# Fitting a minibinder to a VOC domain protein

The target is a VOC domain-containing protein from Bacillales, and the sequence here may be just one domain of it.

Target sequence: MKILKILHRIYLASEQLDSMVSFYEQLLQEKCSLRFSYPQVGLELAQVGSFLLIAGKEEALQPFRAIQLTVLVESMEEAQRVLLKEGAQILVEPKQVPTGWNMRVKHPDGIIVEYVEHKR

The site is a surface of strands bordered by loops, and the design that faces it is a helical minibinder of 80 residues.

Starting binder: SEDRKEVLLQAKKILKEEMGGDDELVEAIMEVLEKSGFDPDEMIIIVEIIIELYKEGKEEAIRKFLDLIDEFSPFSDDDD

Folding the sequences together gives this model.
């Protein structure tokens, strides 16, 4: 199983986003690589390095708040096989999405992780 | 809705012009935009972000961006 990237998901109130983007830019010495508003779902998103900042009202955050990591993998099939062997629980089976595949997994320690494979 | 359809058509034309040769990526972008619920002005901004990333050679960043839009999309459930 090859992990290509790990994004740490940080959930924020909307008014915290600007200051926390600045904080992570200073901490990591990296510019924010992506920032956009998604008003239809009441969220604003920003990525700084390996941190994915997700801002909105609690109502908008609630469906996603349990997910702590997004992990980009080279192979969804291999990731699922290894995760099951190591005692993880598949919460949502792999499904096809426009960019490839994703699944949701609960690790043995209880954290919830979204695994992603991109089409090549 | 009619304005949205027009912007989607224009977005596809612009993406094909700027990203010629990456038809699979253009198709993924269009699928995500169609499901996204963004209004016409927001779609123009999204397309501009994508083109800027592409010109910088950051195709993986485009795919991550699409993942975010798709994950938080209001739903494709009504597509059934």
């Amino acid at each position: 199983m090859k992990i290509l990237k790990i994004l740490h998901r940080i959930y924020l109130a909307s008014e915290q986003l600007d200051s926390m983007v600045s904080f992570y830019e200073q901490l990591l010495q990296e510019k924010c690589s992506l920032r956009f508003s998604y008003p239809q779902v009441g969220l604003e998103l920003a990525q700084v390095g390996s941190f994915l900042l997700i801002a909105g009202k609690e109502e908008a955050l609630q469906p996603f708040r349990a997910i702590q990591l997004t992990v980009l993998v080279e192979s969804m099939e291999e990731a699922q096989r290894v995760l099951l062997k190591e005692g993880a629980q598949i919460l949502v089976e792999p499904k096809q999405v426009p960019t490839g595949w994703n699944m949701r997994v609960k690790h043995p320690d209880g954290i919830i992780v979204e695994y992603v494979e991109h089409k090549r | 809705s009619e304005d949205r359809k027009e912007v989607l058509l224009q977005a596809k034309k612009i993406l094909k012009e700027e990203m010629g040769g990456d038809d699979e990526l253009v198709e993924a972008i269009m699928e995500v935009l169609e499901k996204s619920g963004f209004d016409p002005d927001e779609m123009i901004i999204i397309v501009e972000i994508i083109i800027e990333l592409y010109k910088e050679g950051k195709e993986e960043a485009i795919r991550k961006f699409l993942d975010l839009i798709d994950e938080f999309s209001p739903f494709s459930d009504d597509d059934d």

On the target, the strands present hydrophobic side chains such as Leu7, Leu34, Phe36, Tyr38 and Leu45, along with the charged Arg9 and Glu114. One loop carries Pro39 and Gln40, and another carries Pro98 and Thr99. The binder lays its fourth helix across this surface.

All the structures and binding outcomes here come from computation, and none has been measured. Each mutant is compared with its parent, the best design up to that point.

## Helix 4 and its surroundings

In the starting binder, Phe65 lies against target Leu34 and Phe36, Glu42 rests on target Pro39 and hydrogen bonds to Gln40, and Lys35 grazes target Pro98. How is predicted binding affected by K35L + E42S + F65M?

Positively, by a large margin, and this mutant becomes the parent. Met65 keeps the same partners, Ser42 keeps only the hydrogen bond, and Leu35 has no steady contact. Elsewhere, backbone hydrogen bonds to target Tyr38 and Gln40 disappear, so the contacts do not explain the gain. A flexible methionine may fit better than a rigid ring, but no one mutation can take the credit.

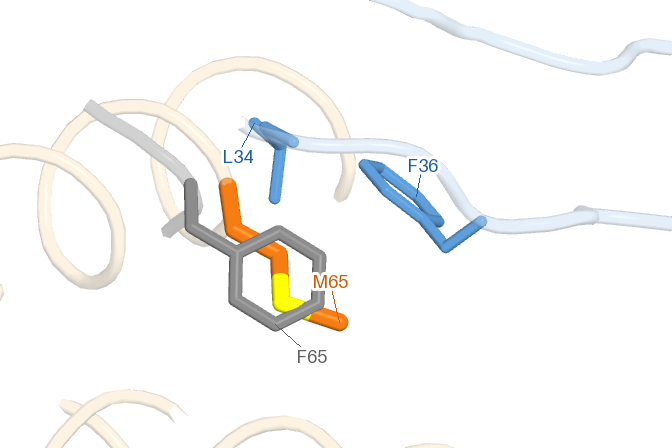
F65M beside target Leu34 and Phe36, with the old side chain in gray, the new one in orange and the target's residues in blue. These views use one predicted model apiece and draw its polar contacts as dashes; the text goes by what most predictions agree on, which may be fewer bonds.

Binder Arg63 leans on target His118, while binder Asp77, in the tail, has no regular partner. Into which bin would you sort R63V + D77Q: stronger binder, weaker binder or no change?

Stronger binder, as predicted, and both mutations carry forward. Val63 meets target Thr99 as well as His118, Gln77 brushes target Lys95, and binder Ser36 regains its backbone hydrogen bond to target Tyr38. A compact, uncharged side chain may suit this edge of the site, though the tail could also contribute.

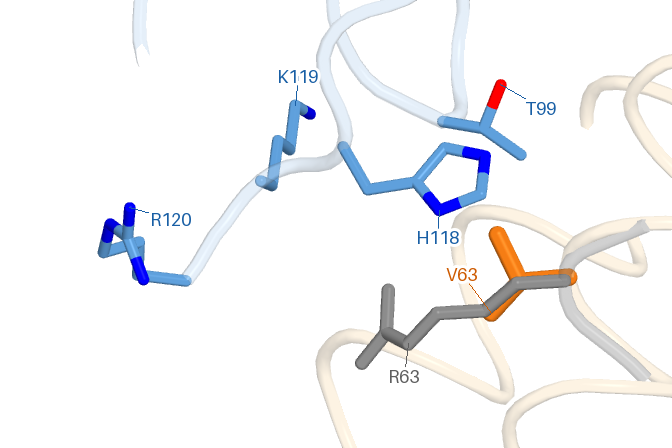
R63V with target Thr99, His118, Lys119 and Arg120.

In this parent, Phe38 sits against target Tyr38, and Lys64 lies along target Leu7 and Leu34. Would you rate F38W + K64S as positive, negative or null for predicted affinity?

Negative, most likely, so the parent stays. Trp38 hydrogen bonds to target Tyr38 and reaches Gln40, but Ser64 only skims target Leu34 and Gln47, and binder Ile49 loses target Phe36. Serine probably cannot cover the leucines as the carbon chain of lysine does, although the larger ring could also be disturbing the fit.

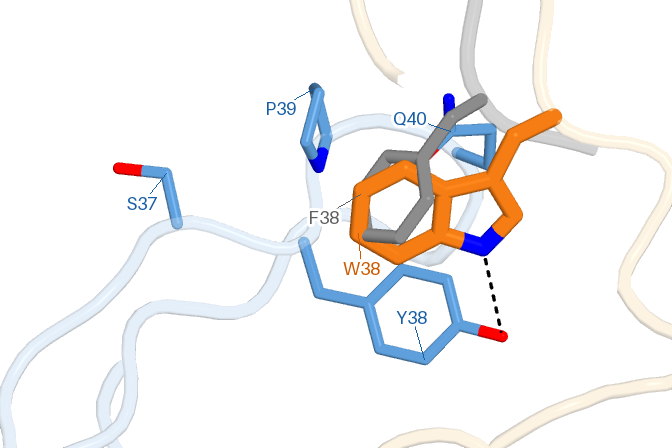
F38W with target Ser37, Tyr38, Pro39 and Gln40.

Binder Glu71 forms a salt bridge with target Arg9 while sitting near the like charge of target Glu114. Binder Gln77 just reaches target Lys95. What does E71K + Q77E do to modelled binding?

It harms it greatly, and the mutant is dropped. The binder can no longer be placed reliably, so there are no new contacts to read. Lysine might seem a natural partner for target Glu114, but it would also bring a positive charge close to Arg9, a plausible source of the trouble.

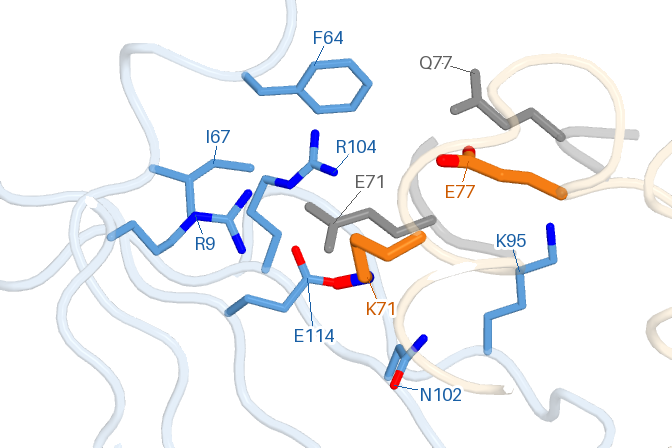
E71K + Q77E amid target residues including Arg9, Lys95, Arg104 and Glu114.

## The binder's loops and the target's hydrophobic strands

Binder Phe38 rests on target Tyr38, which binder Ser73 also grazes, and binder Ser42 hydrogen bonds to target Gln40. Does F38S + S42Y + S73W make a stronger binder, a weaker one or no difference?

A weaker one, by prediction, and it is set aside. Tyr42 and Trp73 both settle against target Tyr38 and Gln40, but Ser38 holds nothing steadily, and binder Ile46 and Ile49 come off target Phe36. The new rings may gain their contacts at the rim by spoiling the packing farther in.

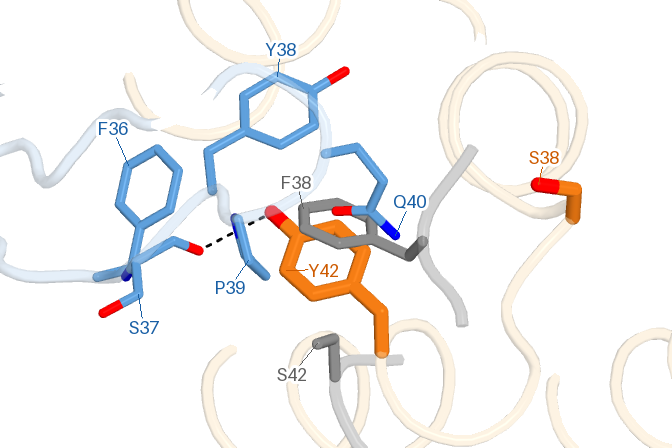
S42Y + F38S along the target stretch from Phe36 to Gln40.

Binder Asp39 hydrogen bonds to target Gln40, and binder Lys64 still lies over target Leu7 and Leu34. Is D39T + K64L positive, negative or null for computed affinity?

Positive, most likely, and this is the new parent. Leu64 keeps both target leucines and adds Gln47, while Thr39 gives up the hydrogen bond and only brushes target Gln40. The likely reading is that leucine supplies the hydrophobic surface of lysine without its charge, though the two mutations are not separated.

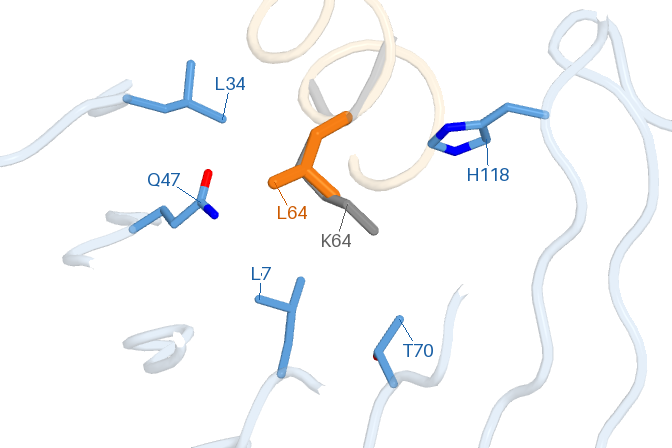
K64L with target Leu7, Leu34, Gln47, Thr70 and His118.

Binder Asp41 has no lasting contact with the target, and binder Asp70 touches target Val97. How does predicted binding respond to D41F + D70E?

It doesn't, really, and the parent stands. Phe41 finds no partner either. The longer Glu70 extends to target Pro98 and Thr99, hydrogen bonding to the threonine's backbone and side chain. Such bonds may do little more than replace those both groups would make with water.

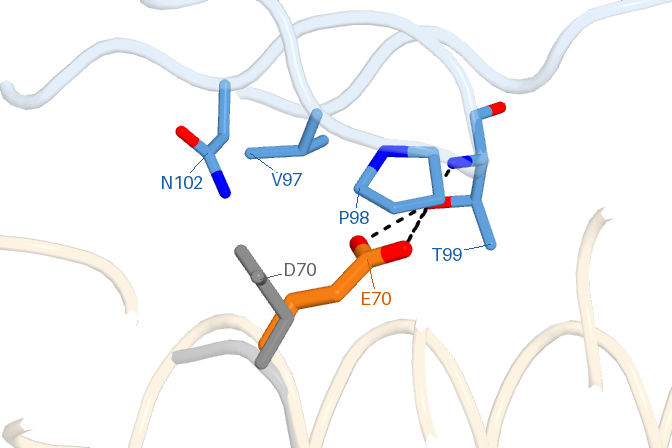
D70E with target Val97, Pro98, Thr99 and Asn102.

Binder Ile69 nestles against target Phe36 and Tyr38, and binder Ser42 has its hydrogen bond to target Gln40. Where does S42W + I69K belong: stronger, weaker or unchanged?

Far weaker in the prediction, and it is not kept. Lys69 still lies on both rings and bonds to the backbone of target Ser37, while Trp42 spreads over target Ser37, Pro39 and Gln40. Binder Ile46 and Ile49 again lose target Phe36. A charge on this aromatic patch is probably costly, and bulk at binder position 42 may add to the cost.

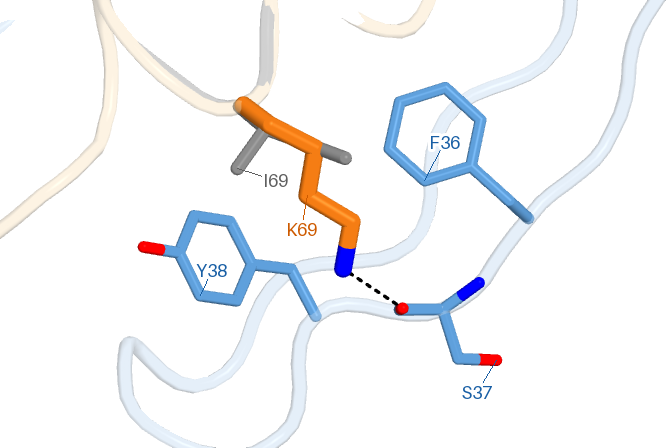
I69K with target Phe36, Ser37 and Tyr38.

## The rim and the middle of the site

On helix 2, binder Glu31 touches target Pro98, while Asp80 ends the binder chain with no steady partner. How would you rate E31D + D80Q for predicted affinity: positive, negative or null?

Null, most likely, so neither mutation is kept. Asp31 still reaches the proline, and Gln80 remains free. This contact seems to tolerate a shorter side chain.

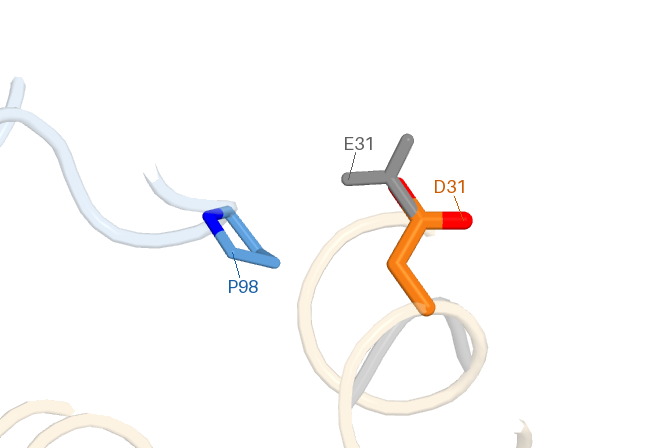
E31D beside target Pro98.

Return to binder Ile69, on target Phe36 and Tyr38, and pair it with binder Ser76, which has no regular contact. How is modelled binding affected by I69V + S76N?

Hardly at all, and the parent remains. Val69 holds both rings, and Asn76 picks up nothing. Valine is a carbon smaller but still branched and hydrophobic, which suggests that chemical character matters more here than exact size.

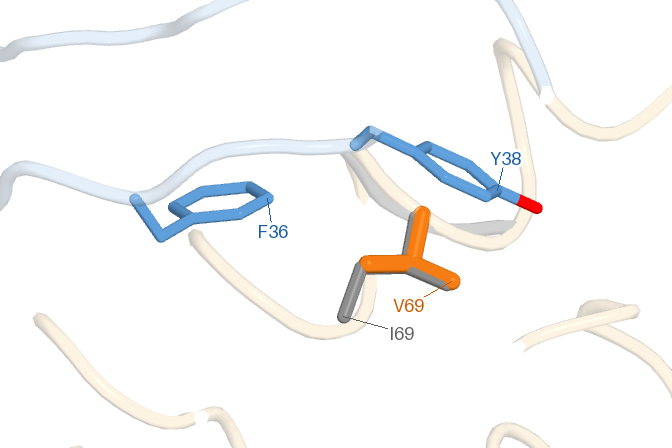
I69V with target Phe36 and Tyr38.

Binder Asp67 lightly touches target Thr99, Val116 and His118, and binder Asp70 rests on target Val97. Which bin takes D67S + D70E: stronger binder, weaker binder or no change?

No change is predicted, and the parent is retained. Ser67 hydrogen bonds to target His118, and Glu70 again bonds to target Thr99. Once more, added hydrogen bonds on this side bring no evident benefit, perhaps because water competes for the same groups.

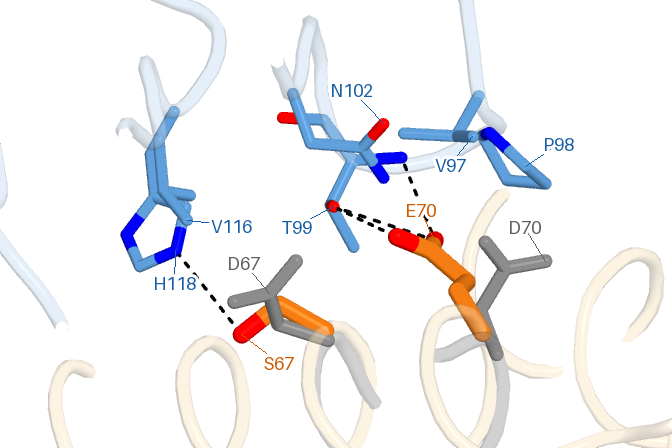
D70E + D67S with target residues including Val97, Pro98, Thr99 and His118.

Binder Glu59 makes no steady contact, and binder Ser73 grazes target Tyr38. Is E59L + S73N positive, negative or null for expected affinity?

Most likely null, and it is left behind. Leu59 stays clear of the target. Asn73 lies more fully on target Tyr38, but binder Pro74 loses target Val41, so a small gain and a small loss may cancel.

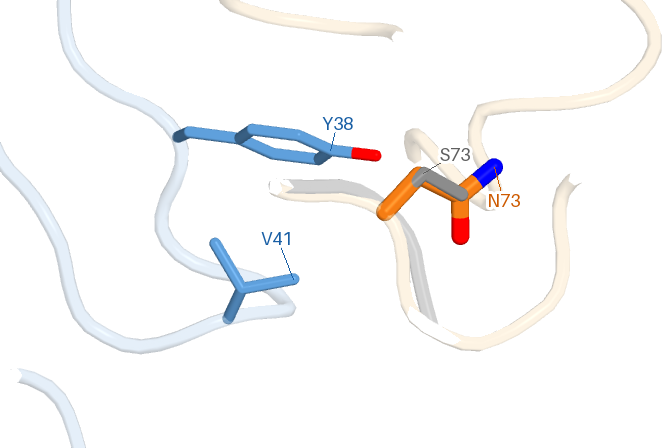
S73N with target Tyr38 and Val41.

In the middle of the site, binder Leu68 sits on target Phe36, Leu45 and Leu52, whereas binder Asp80 is unengaged. What happens to predicted binding with L68M + D80M?

Very little, so the parent holds. Met68 keeps the two target leucines but lets go of Phe36, and Met80 finds no partner. The patch apparently accepts another hydrophobic side chain of similar size.

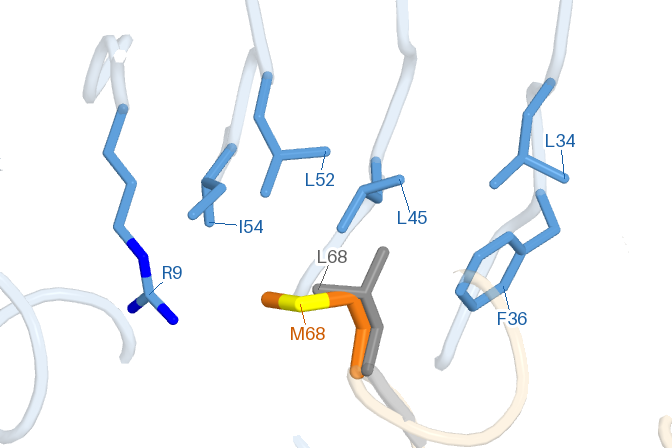
L68M among target residues including Phe36, Leu45 and Leu52.

Binder Glu31 touches target Pro98, and binder Leu64 covers target Leu7, Leu34 and Gln47. Would you file E31R + L64M under stronger, weaker or no change?

No change, as computed, and the parent stays. Arg31 meets the proline despite the reversed charge. Met64 keeps target Leu7 and Leu34 and trades Gln47 for target Leu72. Charge seems unimportant at binder position 31, while position 64 seems content with either hydrophobic residue.

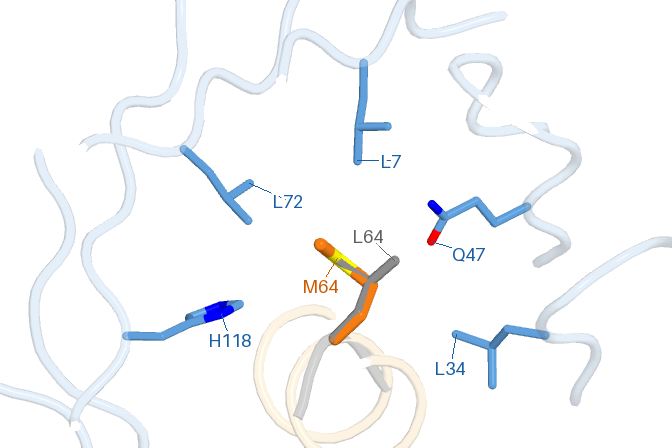
L64M with target Leu7, Leu34, Gln47, Leu72 and His118.

## Charges in and around helix 4

Binder Glu71 has its salt bridge to target Arg9 and presses against target Glu114. Binder Asp67 skims target Thr99, Val116 and His118, and binder Asp70 touches target Val97. Do you rate D67S + D70E + E71L as positive, negative or null for predicted affinity?

Null, most likely, and it is not carried forward. Leu71 gives up the salt bridge and lies against target Asn102, Glu114 and Val116, while Ser67 and Glu70 both hydrogen bond to target Thr99. Since D67S + D70E alone is also neutral, the bridge looks dispensable. New packing and relief from the neighbouring negative charge may repay its loss.

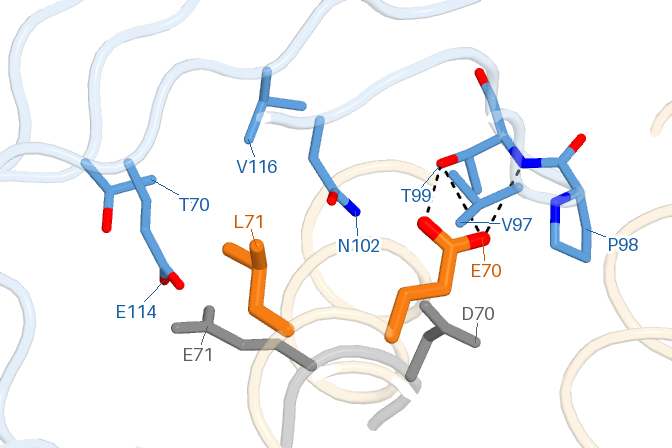
E71L + D70E with target residues including Thr99, Asn102, Glu114 and Val116.

Binder Glu31 rests on target Pro98, binder Glu60 has no steady partner, and binder Pro74, just past helix 4, touches target Val41. How is computed binding affected by E31Q + E60K + P74A?

Very negatively, and the mutant is discarded. No dependable arrangement of the complex emerges, so contacts cannot explain the result. Binder position 31 has tolerated other residues, which points toward the other two mutations. Losing proline may loosen the loop, or Lys60 may be repelled by target Lys5.

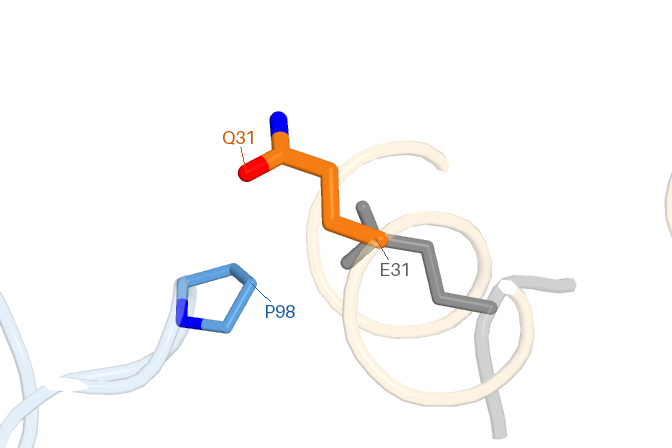
E31Q beside target Pro98.

Binder Glu59 is free of the target, and binder Asp67 has only its light contacts with target Thr99, Val116 and His118. Is E59K + D67S a stronger binder, a weaker binder or much the same?

Much the same in the model, so the parent continues. Lys59 engages nothing, and Ser67 only brushes target Thr99 and His118. Reversing the charge at binder position 59 is probably harmless because that side chain stays out of the interface.

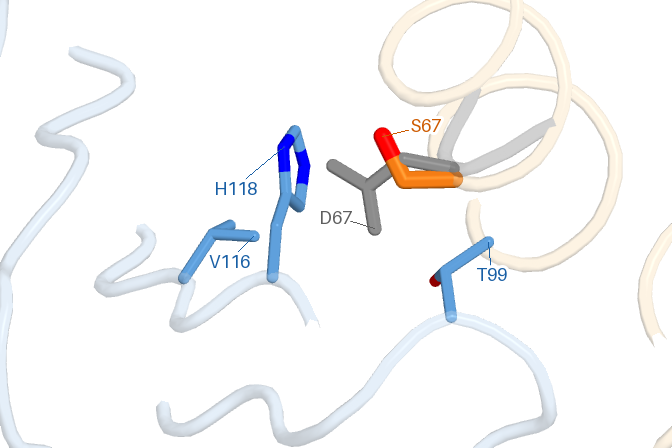
D67S with target Thr99, Val116 and His118.

Binder Leu66 leans on target Thr99, and binder Ile69 on target Phe36 and Tyr38. What is your rating of L66V + I69K for predicted affinity: positive, negative or null?

Strongly negative, most likely, and the parent is kept. The binder has no reliable placement to inspect. Both mutants containing I69K fare much worse, while valine is tolerated there, so a charge against the target's rings is the likeliest cause. Lysine is never tried alone, however, and L66V may share the blame.

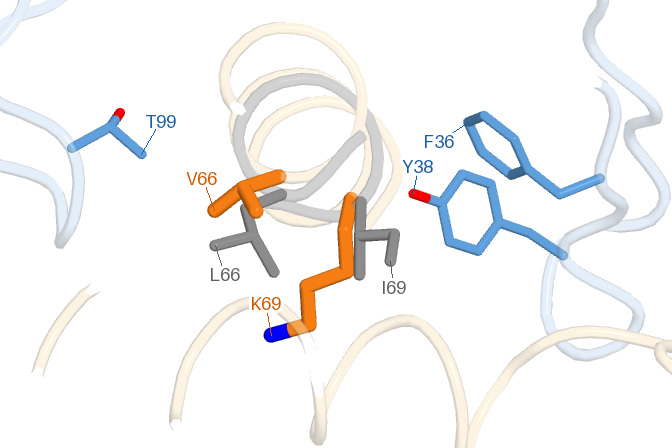
I69K + L66V with target Phe36, Tyr38 and Thr99.

Binder Leu64 lies over target Leu7, Leu34 and Gln47, and binder Ser73 just reaches target Tyr38. How does L64E + S73V affect predicted binding?

Negatively, so it is not adopted. Glu64 forms a salt bridge with target Lys5, as does binder Glu60, and it also hydrogen bonds to target Gln47, but it no longer covers the leucines. Val73 only grazes target Tyr38, as serine does. The new polar contacts probably fail to repay the lost hydrophobic packing.

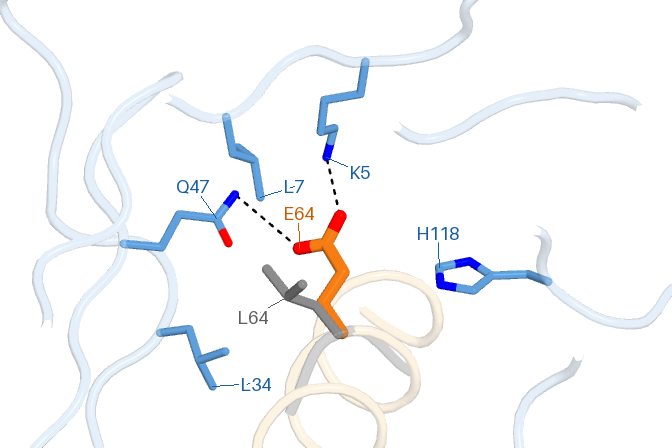
L64E with target Lys5, Leu7, Leu34, Gln47 and His118.

## The whole interface

The best design combines K35L + E42S + F65M, R63V + D77Q and D39T + K64L. It is predicted to bind far better than the starting design, and its interface is modelled with confidence.

Final binder: SEDRKEVLLQAKKILKEEMGGDDELVEAIMEVLELSGFTPDSMIIIVEIIIELYKEGKEEAIVLMLDLIDEFSPFSQDDD

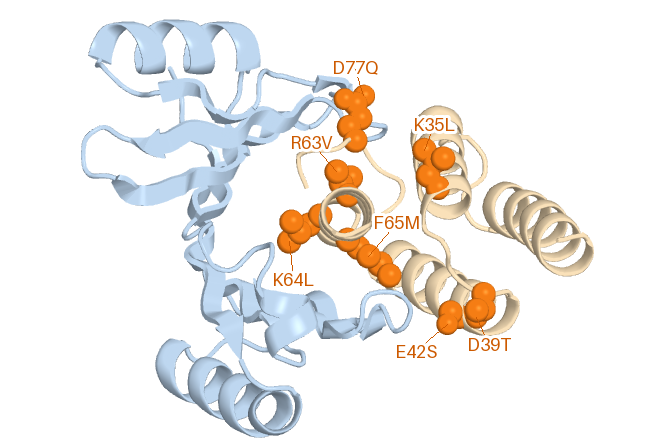
The final complex, with the target in pale blue, the binder in pale orange and the side chains that differ from the start as orange spheres.

So what does this target want? The predictions favor a hydrophobic face on helix 4. Binder position 64 takes leucine or methionine over target Leu7 and Leu34, position 68 takes either over target Leu45 and Leu52, and position 69 takes isoleucine or valine against target Phe36 and Tyr38. Binder Val63 and Met65 extend that face, although each arrives with other mutations. Binder Phe72 sits among target Tyr38, Leu43, Leu45, Ile54 and Phe64, but it is never varied, so its importance is inferred from contacts alone.

Around that face, the predictions favor keeping binder Phe38 on target Tyr38, a small residue such as serine at binder position 42, and binder Ile46 and Ile49 on target Phe36. Binder position 71 accepts glutamate or leucine, and extra hydrogen bonds to target Thr99 and His118 bring no predicted gain.

The things to avoid, all judged from combined mutations, are lysine at binder positions 69 and 71, serine or glutamate at 64, large rings at 42, and lysine at 60 together with the loss of Pro74. Where a new polar contact would come at the expense of covering the target's hydrophobic strands, the predictions favor keeping them covered.